# An antibody Fv against a bacterial endonuclease

The target was a bacterial endonuclease, or possibly one domain of it. Its binding site combined strands bearing charged and hydrophobic side chains with neighbouring loops and helices.

Target sequence: MPFHVYILRSESTNRFYIGQTQDLEERLVYHNANYSKSLRNRGPWHLVYKQGYSTRVEAVRRERQIKSWKDRDMIERLVRASR

Starting Fv: VH: QVQLQQSGAELVKPGASVKLSCKASGYTLTSNLMYWVKQRPGQGLEWIGEINPGSGRTNFNEKFKSKATLTVDKSSSTAYMQLSSLTSEDSAVYYCTRINAFDYWGQGTLVTVSA VL: DIQMTQSPASLSVSVGETVTITCRASENIYGSLAWYQQKQGKSPQLLVYAAKYLADGVPSRFSGSGSGTQYSLKINSLQSEDFGSYYCQHSYLSKYTFGGGTKLEIK

The predicted pose of the binder on its target:
Amino acid sequence: MPFHVYILRSESTNRFYIGQTQDLEERLVYHNANYSKSLRNRGPWHLVYKQGYSTRVEAVRRERQIKSWKDRDMIERLVRASR
Amino acid sequence: QVQLQQSGAELVKPGASVKLSCKASGYTLTSNLMYWVKQRPGQGLEWIGEINPGSGRTNFNEKFKSKATLTVDKSSSTAYMQLSSLTSEDSAVYYCTRINAFDYWGQGTLVTVSA
Amino acid sequence: DIQMTQSPASLSVSVGETVTITCRASENIYGSLAWYQQKQGKSPQLLVYAAKYLADGVPSRFSGSGSGTQYSLKINSLQSEDFGSYYCQHSYLSKYTFGGGTKLEIK
Repeated sequence: MPFHVYILRSESTNRFYIGQTQDLEERLVYHNANYSKSLRNRGPWHLVYKQGYSTRVEAVRRERQIKSWKDRDMIERLVRASR
Repeated sequence: QVQLQQSGAELVKPGASVKLSCKASGYTLTSNLMYWVKQRPGQGLEWIGEINPGSGRTNFNEKFKSKATLTVDKSSSTAYMQLSSLTSEDSAVYYCTRINAFDYWGQGTLVTVSA
Repeated sequence: DIQMTQSPASLSVSVGETVTITCRASENIYGSLAWYQQKQGKSPQLLVYAAKYLADGVPSRFSGSGSGTQYSLKINSLQSEDFGSYYCQHSYLSKYTFGGGTKLEIK
């Protein structure tokens, strides 16, 4: 399953970031690369959820669904349930 | 400046319980998860569990689910870990920490379980 | 659960040498790995996060590398203050497992 929906949690802000990708390791590296150099630096980021999909369309659809919740408690429940 | 100040050493008997404290200062306790780590003498580190101080939700290493209870008192900015039914296997230094790149560790609390 | 196999368990080396410590995860952890240093009688201190980024204040003689299941910490030109214990730790999917540790001793 080459496409992933993922959720990162910021150590510095305790906020979530939701995304989708074909290269999860590259994305984790990307999000952490600017930790100390940005006014909006919210790192370090931890990978707390992932889900694989056969197609990008499925991954994008799931990403949008999770973002539409706009509800930290629902995201926390998803993350906890996937452990 | 961020500090995690842990309670003093404990000498306890087998079968008893002990409650360890970790007082946070220099940041808002509810802004980060709090983690607890065990280190037996001359051995490595073991993650015990975590607590979200805002919600009170916990997550445990399965090995410690029946051993440890995590709580928070927001008004005193203090996290607590209670260890129950103590045995010699529980003799260790216990750390509280905010792990990863904002890495702050308490100084550790030594617990000695002795008949 | 993910097992973390750290090697070597101990290492006896001289000041000025280059040291490599390795950590193998039982499955892909996507770079969700940190390295800690613990000096005798002290709390652990973060060296590396996200496999390769140095924590603030860590000297550039330390470097982290690796991907997938294989990760390394390298110490170039070892200094006397570098002796102590080293631990890898994954944070993959909100689980936190430490490696068994590497004791770095002066020869």

All structures were modelled, and every effect on binding is a prediction rather than a measurement. H: and L: mark the binder's heavy and light chains, unprefixed residues belong to the target, and numbering is sequential along each chain. Each trial was made on the baseline, the best design so far, and compared with it.

## 1. H:Ala101→Arg

H:Ala101, in CDR-H3, only grazed the target's Tyr35 and Pro44. With arginine, the design came out ahead in the prediction and became the baseline. The new side chain lay against Pro44, so its longer reach toward that loop probably helped.

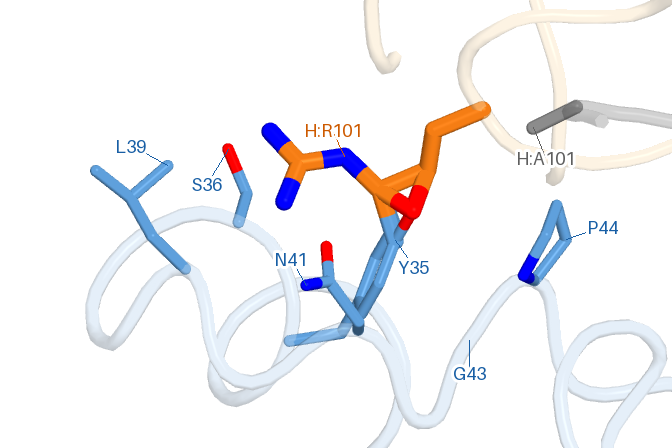
H:Ala101→Arg near the target's Tyr35, Asn41 and Pro44, with the old side chain gray, the new one orange and target residues blue. Here and below, any dashes link polar atoms that lie close in one sampled model; the text follows the consensus of the predictions, so the two can differ.

## 2. H:Leu33→Arg

H:Leu33, in CDR-H1, rested against Arg9 and Asn14. Arginine was predicted to stabilize the complex and was kept. It hydrogen-bonded to Asn14 and took over the salt bridge to Glu76 from H:Arg57. It also brought positive charge close to Arg9, a cost perhaps offset by a new salt bridge between Arg9 and H:Glu50.

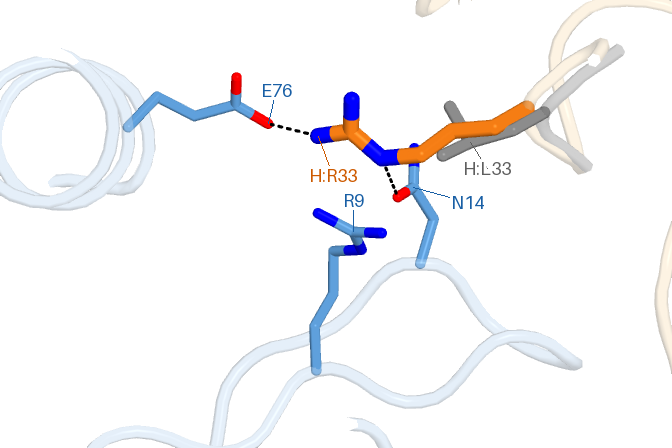
H:Leu33→Arg with Arg9, Asn14 and Glu76.

## 3. H:Arg33→Tyr and H:Asn100→Pro

H:Arg33 engaged Arg9, Asn14 and Glu76, while H:Asn100, in CDR-H3, touched Ser12. The modelled interaction got much weaker, and neither edit was kept. Tyrosine preserved packing without the hydrogen bond or salt bridge, and proline hardly reached the target. Lost polar contacts or a stiffened loop could have been responsible.

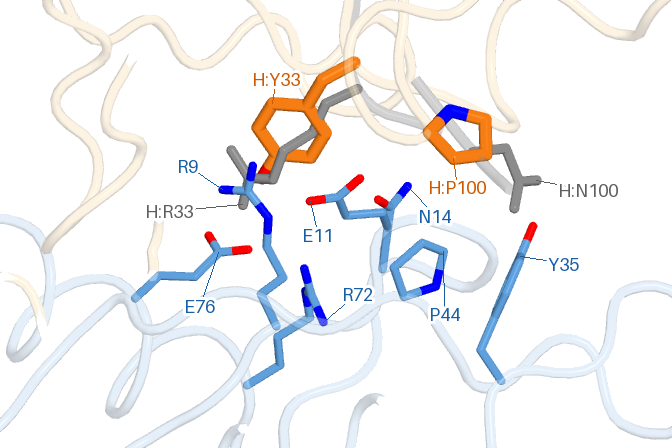
H:Arg33→Tyr and H:Asn100→Pro with Arg9, Glu11, Asn14, Pro44 and Glu76.

## 4. L:Tyr30→Asn and L:Tyr53→His

L:Tyr30, in CDR-L1, covered Leu24, Glu25 and Lys50. L:Tyr53, in CDR-L2, touched Asn32 and Ala33 and hydrogen-bonded to the Val29 backbone. The pair came out far behind in the prediction and was dropped. Histidine retained its predecessor's contacts, whereas asparagine lost Lys50. This pointed toward L:Tyr30, although neither edit was tested alone.

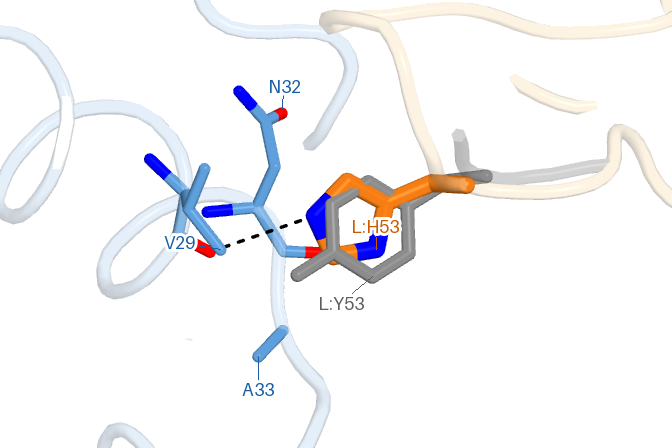
L:Tyr53→His with Val29, Asn32 and Ala33.

## 5. H:Arg101→Tyr

In the baseline, H:Arg101 lay along Asn41 and Gly43, hydrogen-bonding to Asn41. The tyrosine variant was predicted to bind more weakly, so arginine stayed. The ring settled on Pro44 and gave up the Asn41 bond, suggesting that this loop rewarded a flexible donor more than bulk.

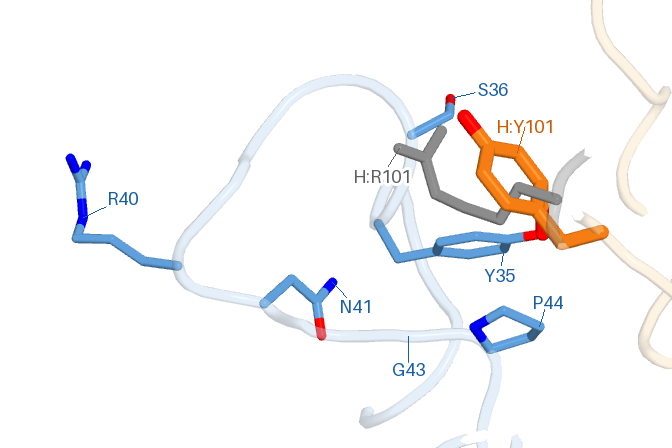
H:Arg101→Tyr with Asn41, Gly43 and Pro44.

## 6. L:Leu93→Tyr

L:Leu93, in CDR-L3, formed a backbone-to-backbone hydrogen bond with Leu47 and leaned on Tyr49. Tyrosine was predicted to destabilize the complex greatly and was discarded. The variant could not be placed reliably on the target, so crowding by the larger ring remained a conjecture.

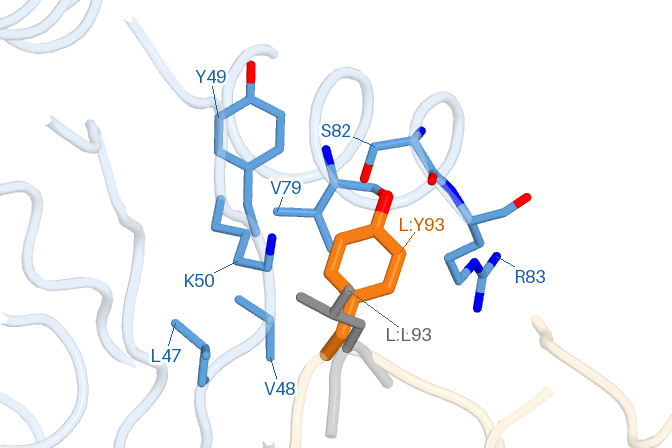
L:Leu93→Tyr laid onto the baseline's pose, with Leu47, Val48 and Tyr49.

## 7. L:Tyr96→Asn

L:Tyr96, also in CDR-L3, hydrogen-bonded to Arg9. With asparagine the modelled interaction got weaker, and the baseline stood. The new residue made no lasting target contact. Though polar, it was probably too short to reach Arg9.

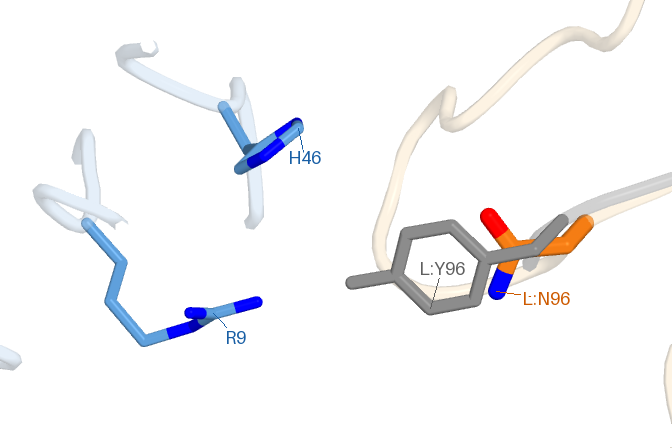
L:Tyr96→Asn with Arg9 and His46.

## 8. H:Tyr35→Phe

H:Tyr35, in CDR-H1, hydrogen-bonded to Arg9 and Glu11. Phenylalanine fell far behind in the prediction and was not kept. It merely brushed Glu11, and the bond from H:Asn52 to Asn14 also disappeared. Since the edit removed only a hydroxyl, that group appeared to be an important anchor between the charged target residues.

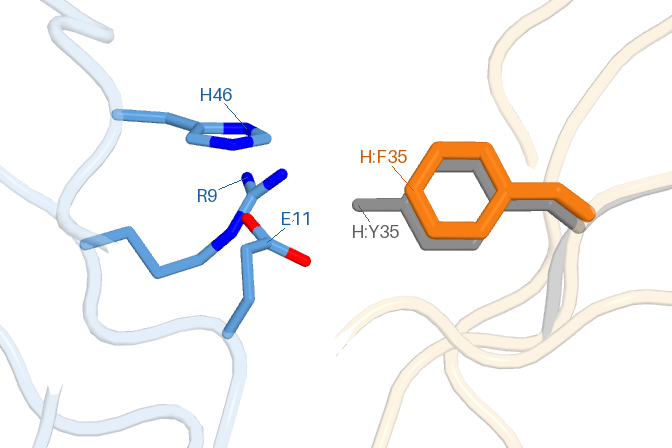
H:Tyr35→Phe with Arg9, Glu11 and His46.

## 9. L:Tyr92→Gly

L:Tyr92, in CDR-L3, lay against Leu47 and Lys50. The glycine variant was predicted to bind far more weakly and was set aside. Little contact with Leu47 survived, and heavy-chain hydrogen bonds to Asn14 were lost too. The ring may have helped seat the whole Fv.

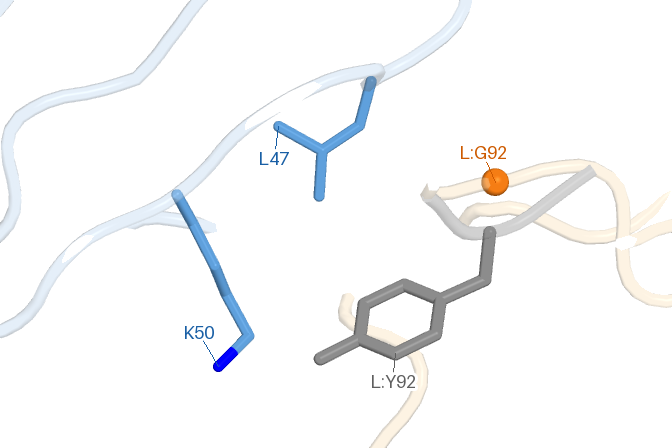
L:Tyr92→Gly with Leu47 and Lys50.

## 10. L:Ser32→Asn

L:Ser32, in CDR-L1, made glancing contact with Leu28 and Leu47. Asparagine came out behind in the prediction, so serine remained. A hydrogen bond to the Leu47 backbone appeared, while that between the L:Gly31 backbone and Glu25 vanished. This exchange did not clearly explain the result.

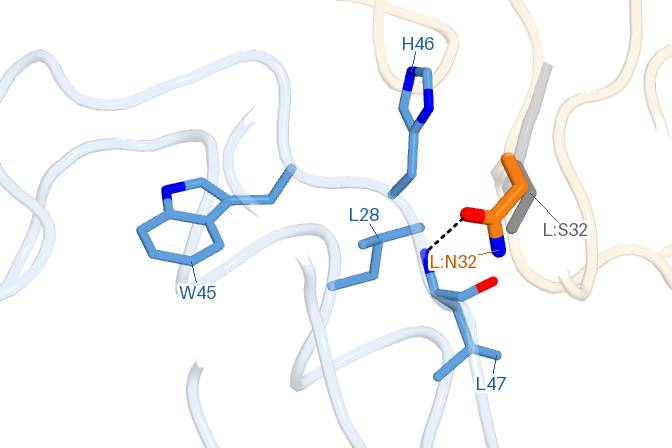
L:Ser32→Asn with Leu28, Trp45, His46 and Leu47.

## 11. H:Arg33→Gly

H:Arg33 rested on Arg9 and bonded to Asn14 and Glu76. Removing its side chain made the modelled interaction much weaker, and the edit was rejected. Glycine scarcely met Glu11 and Asn14. H:Arg57 recovered its salt bridge to Glu76, but this apparently could not replace the lost network.

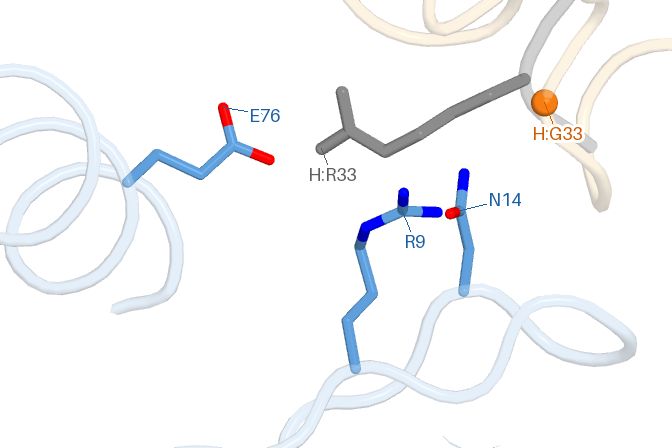
H:Arg33→Gly with Arg9, Asn14 and Glu76.

## 12. H:Arg101→His and L:Ser32→His

H:Arg101 engaged Asn41 and Gly43, while L:Ser32 skimmed Leu28 and Leu47. Together the histidines were predicted to destabilize the complex severely, and both were dropped. No dependable binding arrangement emerged, so the loss could not be traced to particular contacts or to either edit.

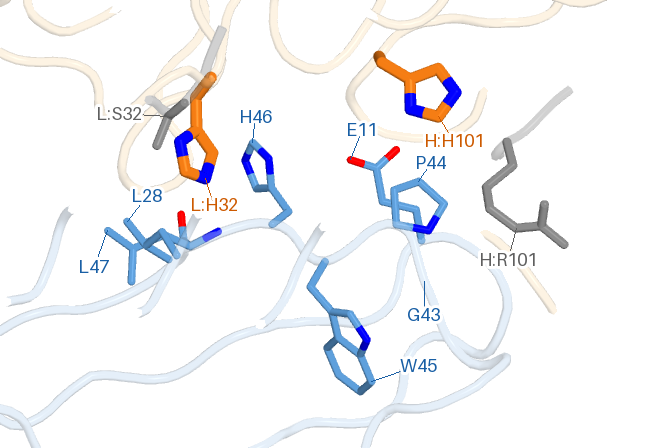
H:Arg101→His and L:Ser32→His with Leu28, Gly43, Pro44 and Leu47.

## 13. H:Ser31→Asp and H:Asn100→Gly

H:Ser31, in CDR-H1, sat at the fringe of Ser12, Thr13 and Asn14, and H:Asn100 lay against Ser12. The variant was predicted to bind more tightly, and both edits entered the baseline. Neither new residue made much contact. However, H:Asn32 gained a hydrogen bond to the Ser12 backbone, and H:Tyr35 and H:Ile99 closed against Glu11. The heavy-chain loops may have settled closer, though the credit could not be divided between the edits.

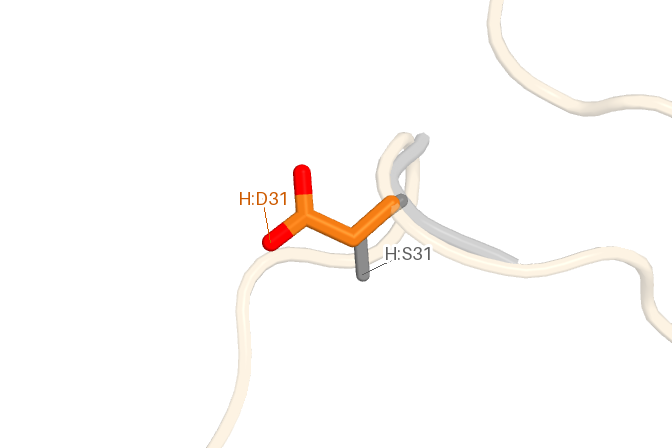
H:Ser31→Asp, with no target residue near enough to be drawn.

## 14. L:Tyr92→Thr

L:Tyr92 still covered Leu47 and Lys50. Threonine weakened the modelled interaction and was not adopted. Like glycine, it lost Lys50 and only grazed Leu47, suggesting that a large side chain was needed to span them.

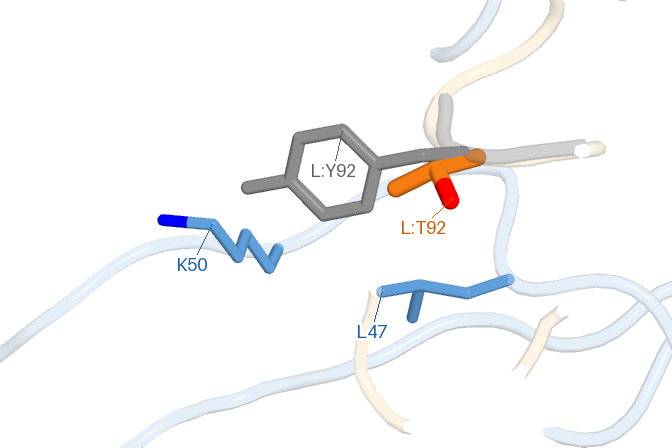
L:Tyr92→Thr with Leu47 and Lys50.

## 15. H:Tyr35→Lys

H:Tyr35 now pressed against Glu11 while hydrogen-bonding to it and to Arg9. Lysine came out behind in the prediction, leaving the baseline unchanged. It formed a salt bridge with Glu11 but lost Arg9, and H:Ile99 left Glu11. A hydroxyl can both donate and accept hydrogen bonds, which probably suited this oppositely charged pair better than a cation did.

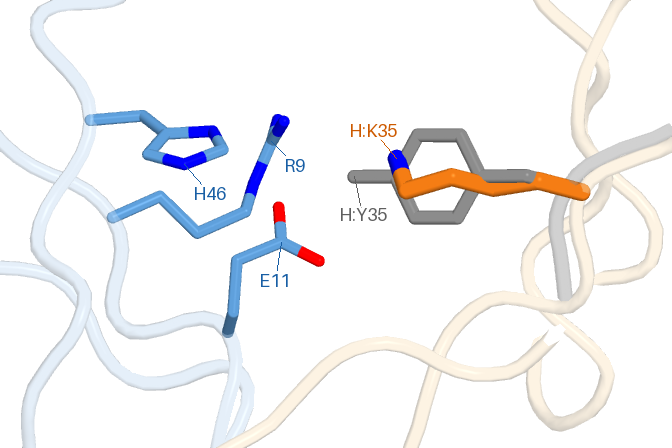
H:Tyr35→Lys with Arg9, Glu11 and His46.

## 16. L:Leu93→Gly

Besides its backbone bond, L:Leu93 now lay across Leu47, Val48 and Tyr49. With glycine the Fv was predicted to bind far more weakly, and leucine was retained. The variant's position on the target was uncertain. Lost hydrophobic packing and a looser backbone were plausible causes.

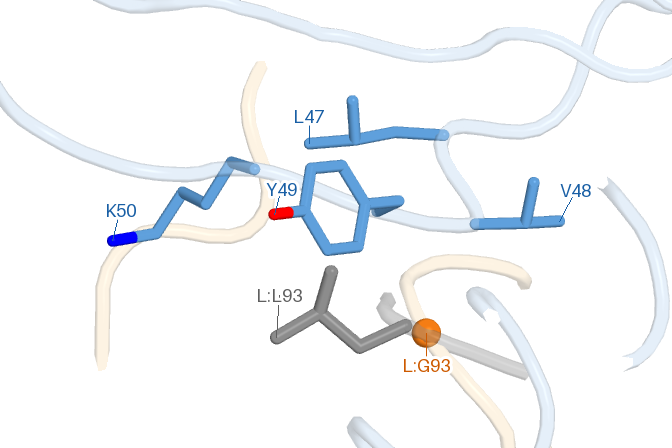
L:Leu93→Gly laid onto the baseline's pose, with Leu47, Val48 and Tyr49.

## 17. L:Leu93→Val

Valine replaced the same leucine along the strand from Leu47 to Tyr49. The modelled interaction got much weaker, and the edit was discarded. Again no trustworthy placement was found. Hydrophobicity alone seemed insufficient, perhaps because valine is shorter and branches nearer the backbone.

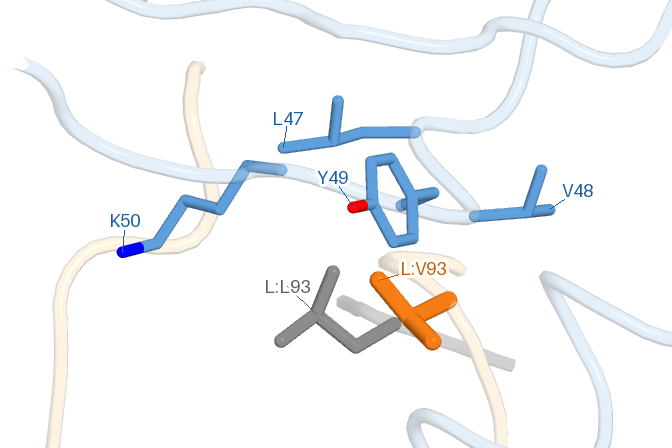
L:Leu93→Val laid onto the baseline's pose, with Leu47, Val48 and Tyr49.

## 18. L:Gly31→Ala

L:Gly31, in CDR-L1, lightly touched Glu25 and Leu28. Alanine was predicted to stabilize the complex and was kept. It rested against Glu25 with no other contacts changing, so its methyl group probably filled a small gap beside the helix.

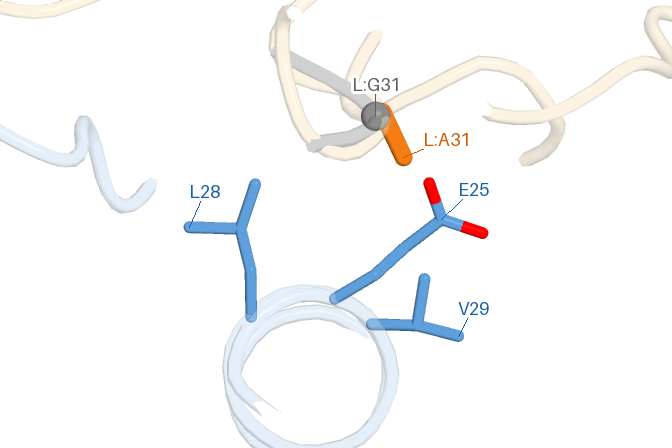
L:Gly31→Ala with Glu25, Leu28 and Val29.

## The resulting design

The best design combined H:Ser31→Asp, H:Leu33→Arg, H:Asn100→Gly, H:Ala101→Arg and L:Gly31→Ala. It came out far ahead of the starting Fv in the prediction, with a confidently modelled interface.

Final Fv: VH: QVQLQQSGAELVKPGASVKLSCKASGYTLTDNRMYWVKQRPGQGLEWIGEINPGSGRTNFNEKFKSKATLTVDKSSSTAYMQLSSLTSEDSAVYYCTRIGRFDYWGQGTLVTVSA VL: DIQMTQSPASLSVSVGETVTITCRASENIYASLAWYQQKQGKSPQLLVYAAKYLADGVPSRFSGSGSGTQYSLKINSLQSEDFGSYYCQHSYLSKYTFGGGTKLEIK

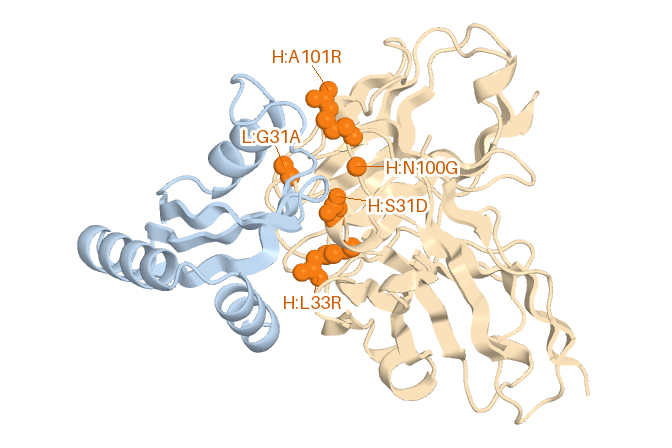
The whole final complex, with the target pale blue, the binder pale orange and side chains that differ from the start as orange spheres.

## What this target wants from a binder

Around Arg9, Glu11, Asn14 and Glu76, the predictions favored long polar side chains: arginine at H:33 to link Asn14 and Glu76, tyrosine at H:35 to bridge Arg9 and Glu11, and tyrosine at L:96 to reach Arg9. At the Asn41 loop they favored arginine at H:101.

Along the strand from Leu47 to Lys50, they favored well-fitted packing. Leucine at L:93 tolerated none of the replacements tried, and tyrosine was preferred at L:92 and, less certainly, L:30. Small residues suited the neighbouring positions, with alanine at L:31 and serine at L:32. Aspartate at H:31 and glycine at H:100 were supported only as a pair.

The predictions argued against shortening the anchoring side chains, removing the H:Tyr35 hydroxyl, reshaping L:Leu93 or enlarging L:Ser32. A new hydrogen bond or salt bridge did not ensure a stronger modelled interaction when existing contacts were lost in exchange.